The target was a DUF3846 domain-containing protein from Anaerotignum. Its binding site combined hydrophobic side chains from strands, a loop and a helix with polar groups and exposed backbone around them.

Target sequence: MKYEKCEKCGAHLDHGERCDCEKEKELEALLVPAKGKIQRIRIKDSLAEWQKAVGGYIETVTMAEGVVLICNKEGKLLDLPVNEHLCQINGDFLLAGVRGDGFVSLTRKQMEQLERLFA

Starting minibinder sequence: SRTVELFEELIRMAPGMAEEFEEVMRMAERFERFAARGSKSRGFQREAQRRLRKVEREILRAYRKMVNQSSQSEWEEIMEIFFEIMNRLRKAAN

A model of the two together, with the target as the first chain:
């Protein structure tokens, strides 16, 4: 089976998937590394940037109202380290806001709540 | 109280953690009683924030234990209950 790449950013595309690398919106999110402290980050809302952040294809899990966890879909297959903050996740993960079918910045309240829970 | 009801929901979801949740619940109730005495003084408010942080650390520890033994399909419900507990305690501190 042949994978496709976006010519502009190099993101790996599943069959029929469209690249969104030309969007210029940056979002405020949280990075929860497998080892180490949770960090506030700004990340460009594009498939390539999300994939780069987790090291491969992404998977999303709803964590709370308006909050999604973004992790490596193949983290166990790739033997990424168990995340010390959430042991069912292999590798780093991110937390972002969600509205409808799109990612948005975490609100200040969401960010503070999540930082306390993942401290 | 509503805080007790929320901890009872957690116990129903994870009966094996009942003793731990009962301990954290008692800590939360003691904090709520302290905060209910209420004062606008900076000293009281500073002490309330210090105690709130201690209770929140125990809640965080319980949260991590529960979520790490639960399925992903339960995470949203678990997290929403813990958010509500923490929001109630923060409100009591103000």
């Amino acid at each position: 089976m042949k994978y496709e790449k976006c010519e502009k950013c190099g993101a790996h595309l599943d069959h029929g998937e469209r690249c969104d690398c030309e969007k210029e919106k940056e979002l405020e999110a949280l990075l929860v590394p497998a080892k180490g402290k949770i960090q506030r980050i700004r990340i460009k809302d594009s498939l390539a940037e999300w994939q780069k952040a987790v090291g491969g294809y992404i998977e999303t899990v709803t964590m709370a109202e308006g909050v999604v966890l973004i992790c490596n879909k193949e983290g166990k297959l790739l033997d990424l380290p168990v995340n010390e903050h959430l042991c069912q996740i292999n590798g780093d993960f991110l937390l972002a806001g969600v509205r409808g079918d799109g990612f948005v910045s975490l609100t200040r309240k969401q960010m503070e709540q999540l930082e306390r829970l993942f401290a | 109280s509503r805080t007790v009801e929320l901890f009872e929901e957690l116990i129903r979801m994870a009966p094996g953690m009942a003793e731990e949740f009962e301990e954290v619940m008692r800590m939360a109730e003691r904090f709520e009683r302290f905060a209910a005495r209420g004062s606008k003084s900076r000293g009281f408010q500073r002490e309330a924030q210090r105690r709130l942080r201690k209770v929140e650390r125990e809640i965080l520890r319980a949260y991590r234990k529960m979520v790490n033994q639960s399925s992903q399909s339960e995470w949203e419900e678990i997290m929403e209950i813990f958010f509500e507990i923490m929001n109630r305690l923060r409100k009591a501190a103000n």

The 94-residue binder met this site with its third and fourth helices, covering the target's strand region at V61 to A64, its loop at L86 to I89 and its helix at Q113 to F118. All structures and outcomes described here were computed predictions, untested by experiment. Each design introduced substitutions into the baseline, the best binder up to that point.

The first design carried E56D, which shortened a glutamate in the binder's third helix that formed a salt bridge with target R116. After this substitution, the predicted affinity was lower. No reliable pose emerged, but because aspartate keeps the charge, its shorter reach was a plausible cause.

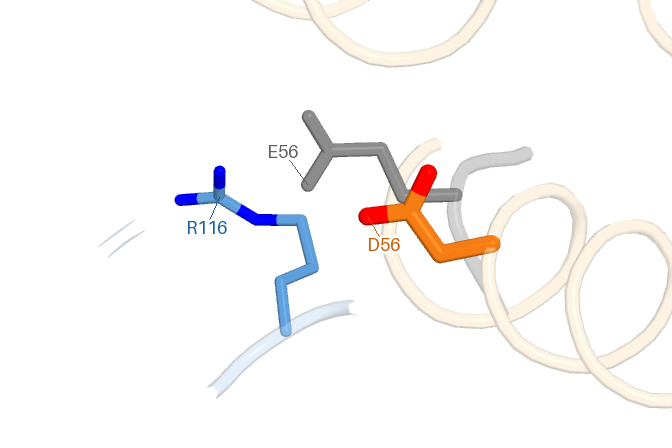
E56D beside target R116, with the old side chain in gray, the new one in orange and the target residue in blue. Throughout, dashed lines are the polar contacts of just the one model drawn; a bond that most other predictions lack is treated as absent in the text.

The next design combined S71Y and M86F. Binder S71 lay in a loop without a lasting target contact, while M86, in the fourth helix, rested against target R116. With this pair, the binder's modelled hold loosened greatly. The complex could not be placed with confidence, leaving no contacts to show which added ring was responsible.

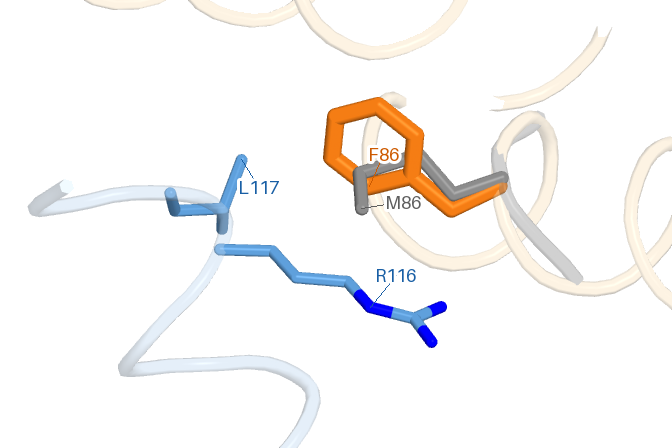
M86F near target R116 and L117, with the variant laid onto the earlier design's pose.

L60F and Y63W enlarged two third-helix residues that both lay against target L117. Predicted binding under these substitutions was impaired. The pose was uncertain, so crowding of two larger rings around one leucine remained only a possible explanation.

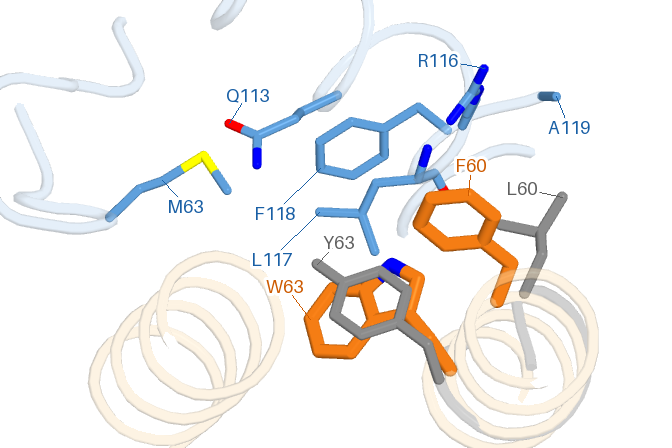
L60F and Y63W with target residues including R116, L117 and F118.

E80N and R90E altered two charges on the fourth helix. Binder E80 touched target A64 and hydrogen-bonded to the backbone of target E65, close to that residue's negative charge, while binder R90 lay against the positive target R116. The modelled interface after these substitutions was plausibly more stable. N80 kept the backbone bond, and E90 formed a salt bridge with target R116. One repulsion had probably been removed and another turned into an attraction, although their contributions could not be separated. Both substitutions entered the baseline.

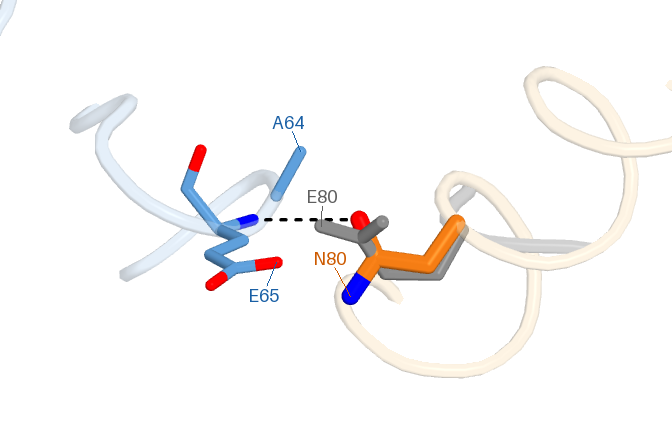
E80N beside target A64 and E65.

Y63H and F83I replaced two aromatic residues: Y63 touched target L117, and F83, in the fourth helix, touched target Q113, L114 and L117. The predicted outlook for binding was likely negative. H63 retained its partner, but I83 reached only target L117. Reduced coverage of the target helix may have mattered, though the histidine could also have contributed.

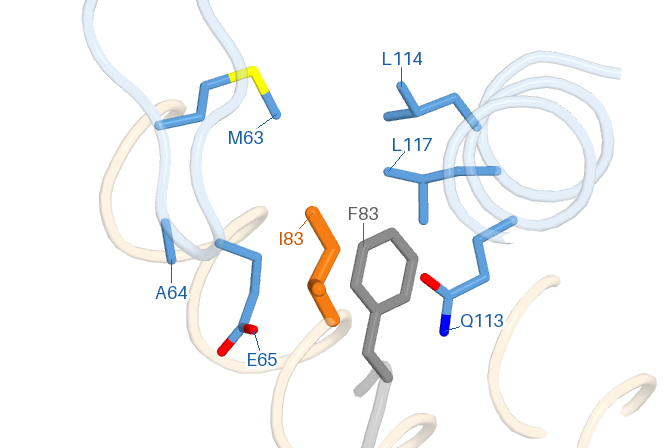
F83I with target residues including Q113, L114 and L117.

V67A trimmed a third-helix valine that packed against target L86. After the substitution, the computed affinity was lower. A67 made a backbone hydrogen bond to target Q88, but neither it nor binder N68 packed against target L86 any longer. A methyl group was probably too small to cover that leucine.

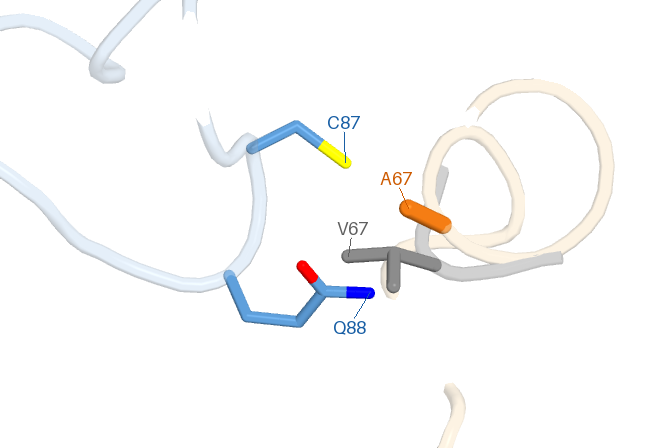
V67A near target C87 and Q88, with the old binder laid onto the new pose.

F83H changed only the ring that contacted target Q113, L114 and L117. With histidine there, the predicted hold on the target loosened. H83 kept the contact with Q113 and lost both target leucines, suggesting that a smaller, more polar ring was a poor match for this hydrophobic patch.

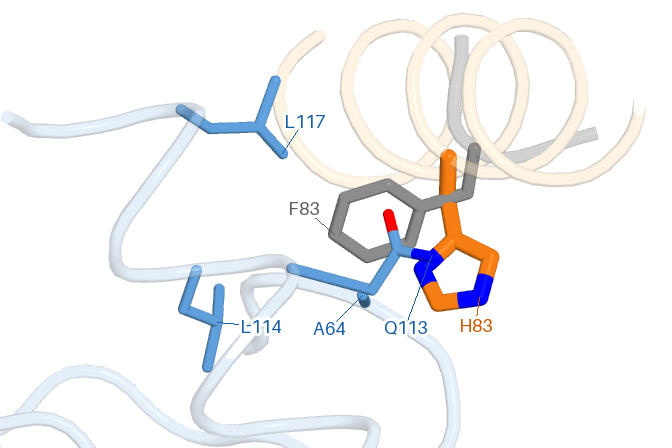
F83H among target A64, Q113, L114 and L117.

E76W and M86Y placed aromatic residues on the fourth helix, where E76 lay against target T62 and A64 and M86 only grazed target R116. Binding under this pair was predicted to be impaired. W76 touched target V61 instead, and Y86 met target Q113 and R116, hydrogen-bonding to the latter. Elsewhere, binder N68 lost its packing with target L86 and its bond to the target C87 backbone. Losses at the loop may have outweighed the new contacts.

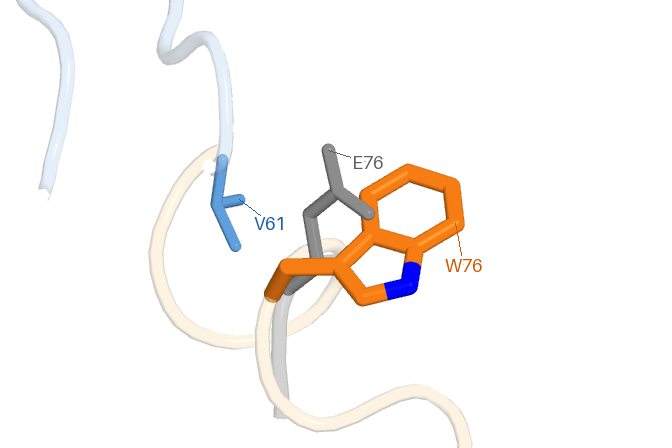
E76W beside target V61, with the old binder laid onto the new pose.

F83L and N87Y lay a helical turn apart. Binder F83 covered target Q113, L114 and L117, and N87 hydrogen-bonded to the same glutamine. The resulting interface was plausibly less stable in the prediction. L83 touched target M63, Q113 and L114 but missed L117, while Y87 gave up the hydrogen bond and rested on target E65. Either loss could have accounted for the outcome.

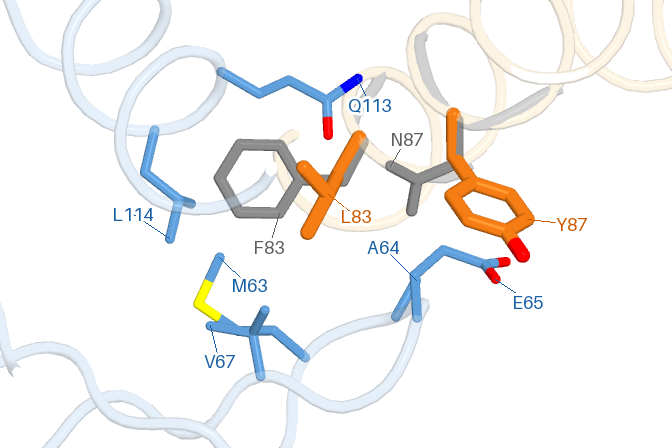
F83L and N87Y near target M63, E65, Q113 and L114, with the old binder laid onto the new pose.

V67E and E76M replaced the valine against target L86 and the glutamate against target T62 and A64. The computed binding outlook was likely negative. The pose shifted, leaving E67 brushing target H85 and M76 against target V61, while binder N68 lost contacts with target L86 and C87. A charge facing the leucine may have unsettled the loop contacts, but its effect was not isolated.

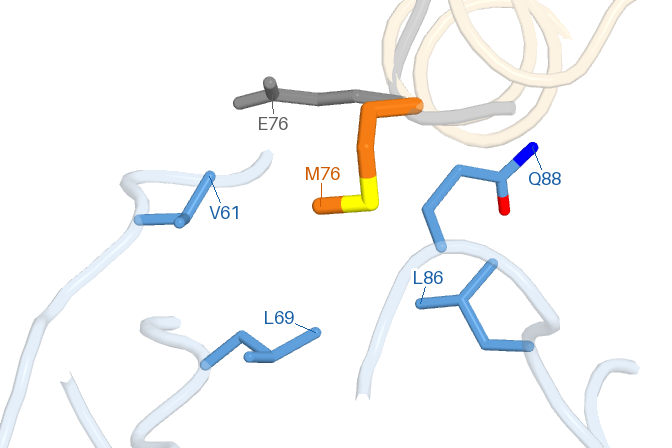
E76M with target V61, L69, L86 and Q88, with the old binder laid onto the new pose.

N68S and N80K changed two asparagines that hydrogen-bonded to the target backbone, at C87 and E65 respectively. N68, in the third helix, also packed against target L86 and C87. After these substitutions, the expected affinity was lower. S68 scarcely reached target C87 and Q88, and K80 lay against target T62 and M63. Both backbone bonds were gone, which suggested that the length and bonding geometry of the amides had been useful.

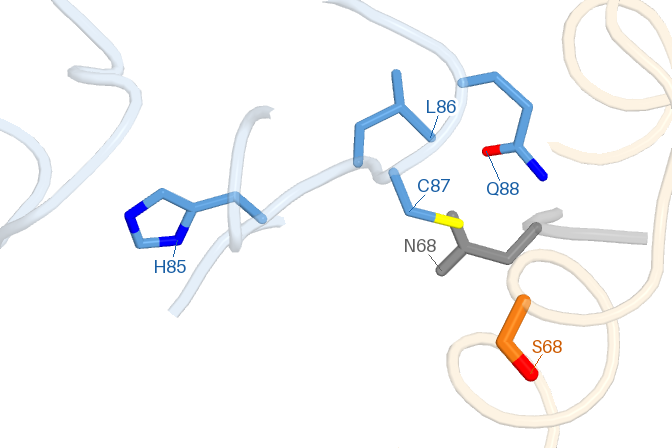
N68S beside target H85, L86, C87 and Q88.

S70N and Q72F lay where the binder's loop entered its fourth helix. S70 bonded through its backbone to target Q88, and Q72 touched target V61. With the pair, the modelled hold weakened. N70 kept the bond and F72 added contacts with target Q88 and I89, although binder M79 lost target L114. These contacts did not clearly explain the result.

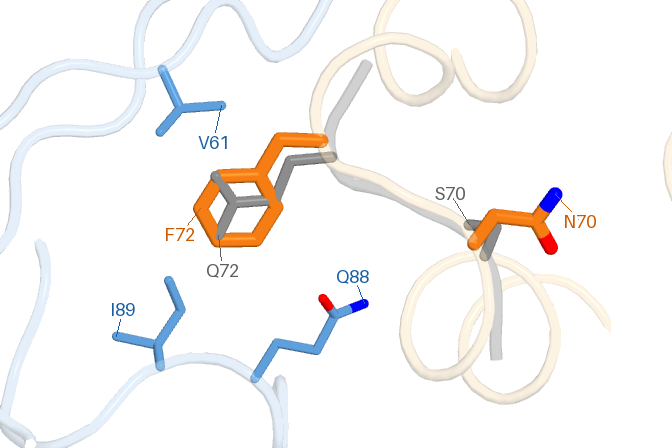
S70N and Q72F near target V61, Q88 and I89.

R64V and N68Q both fell in the third helix. In the baseline, R64 made only glancing contact with target L117 and F118, whereas N68 packed against the target loop and bonded to its backbone at C87. Predicted binding was severely impaired. No dependable pose was obtained. The longer amide might have misaligned the backbone bond, but removal of the arginine could equally have mattered.

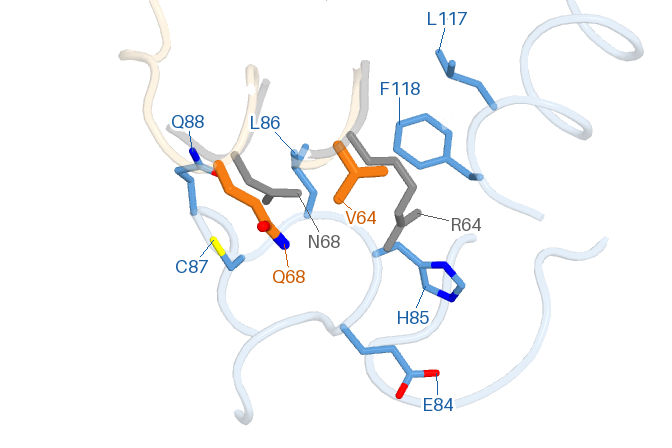
R64V and N68Q with target residues including L86, C87, L117 and F118.

L60A shortened a leucine that lay against target R116 and L117, in a baseline that still carried only E80N and R90E. The modelled interface after this substitution was plausibly much more stable. A60 still touched target L117. In addition, binder E56 now packed against target R116, binder F82 reached target L117, and binder N68 bonded to the backbone of target H85. The small side chain probably let the helices settle closer, benefiting residues well beyond the substituted position. L60A joined the baseline.

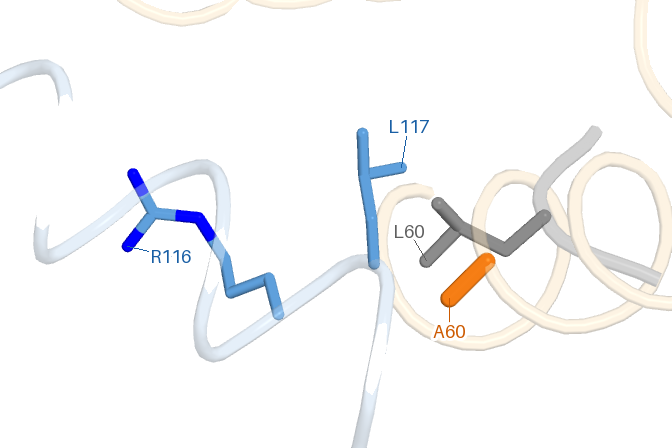
L60A beside target R116 and L117.

F83D and M86Y were made in this new baseline, where F83 contacted target A64, Q113, L114 and L117, and M86 contacted target Q113, R116 and L117. The predicted binding outlook was strongly negative. D83 only skimmed target Q113 and L117, while Y86 stayed against target R116 and L117. Placing a carboxylate on a hydrophobic patch was probably costly, consistent with F83H, although the tyrosine could have shared the blame.

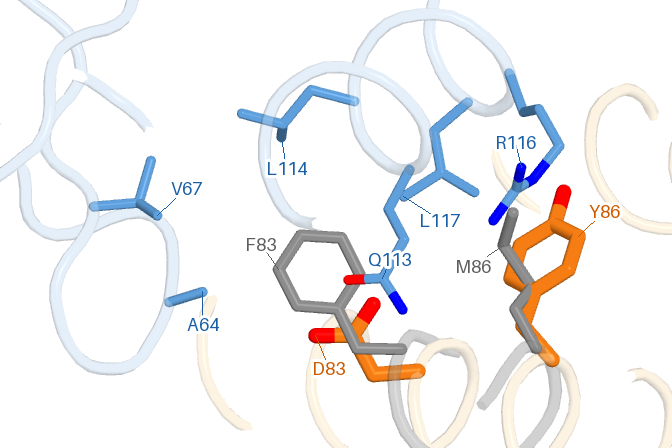
F83D and M86Y with target residues including Q113, L114, R116 and L117.

S70L replaced the loop serine whose backbone bonded to target Q88. After this substitution, the predicted affinity fell. L70 preserved that bond, but binder R64 and N68 lost their bonds to the target backbone at L117 and H85, respectively. A larger residue may have altered the loop and thereby displaced the adjoining helix.

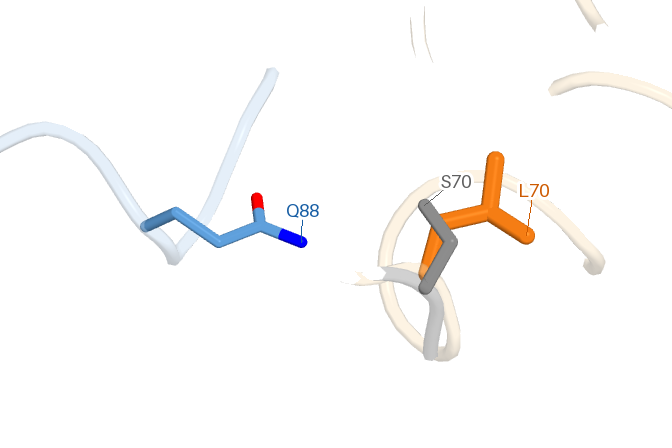
S70L beside target Q88.

Y63V and V67L redistributed bulk along the third helix. Binder Y63 touched target L117 and F118, while binder V67 touched target L86 and bonded through its backbone to target Q88. With these substitutions, the predicted hold tightened. V63 remained against target L117, and L67 reached that leucine too while keeping the valine's contacts. The smaller residue may have made room for the larger to bridge the target's loop and helix, though neither was tested alone. Both were carried into the baseline.

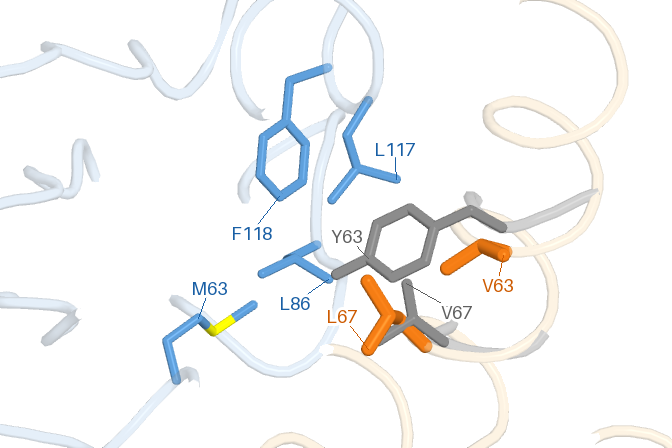
Y63V and V67L among target M63, L86, L117 and F118.

N68H and M86H introduced two histidines. Binder N68 bonded to the target backbone at H85 and C87 and packed along that loop, and M86 touched target Q113 and R116. Computed binding under this pair was impaired. H68 kept the packing but lost the bond to target C87, and H86 no longer reached target R116. Binder A60 also parted from target L117, so several small losses may have added together.

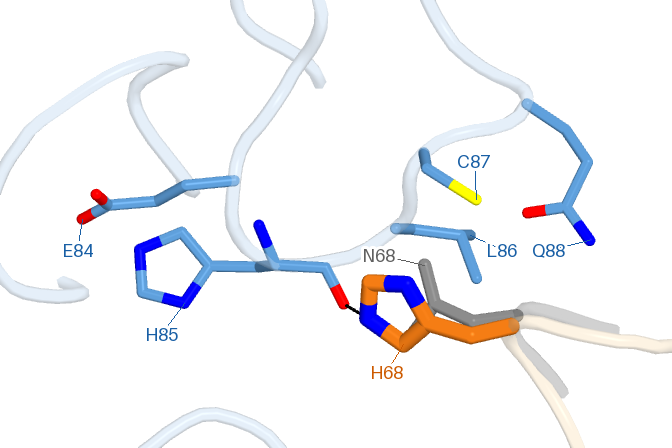
N68H beside the target loop from E84 to Q88.

The best design overall therefore carried L60A, Y63V, V67L, E80N and R90E. It was predicted to bind far better than the starting binder, and its interface was modelled with confidence.

Final sequence: SRTVELFEELIRMAPGMAEEFEEVMRMAERFERFAARGSKSRGFQREAQRRLRKVEREIARAVRKMLNQSSQSEWEEIMNIFFEIMNRLEKAAN

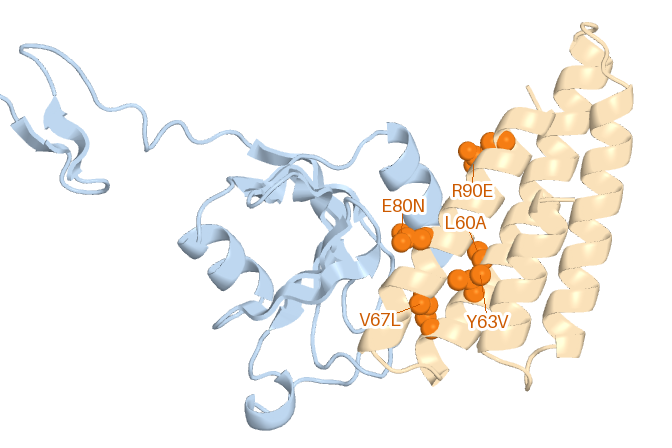
The whole final complex, with the target in pale blue, the binder in pale orange and the side chains that differ from the start as orange spheres.

The predictions favored a hydrophobic center with closely matched side-chain sizes. On the binder's third helix, this meant alanine at 60 and the pairing of valine at 63 with leucine at 67, all against target L117, with L67 also covering target L86. On the fourth helix, it meant phenylalanine at 83 against target Q113 and L114. Binder W75 and M79 packed around target M63 in the final model, although neither was varied.

Around that center, the predictions favored glutamates at binder positions 56 and 90 to pair with target R116, asparagines at 68 and 80 to bond to the target backbone, and serine at 70 in the loop. Binder Q72, E76, M86 and N87 were also retained, on the weaker evidence of paired substitutions. The features to avoid appeared to be like charges beside target E65 and R116, bulk at binder position 60, rings at 86, a very small or charged residue at 67, and polar residues at 83. New contacts from a larger side chain did not ensure better predicted binding when existing packing or backbone hydrogen bonds were lost elsewhere.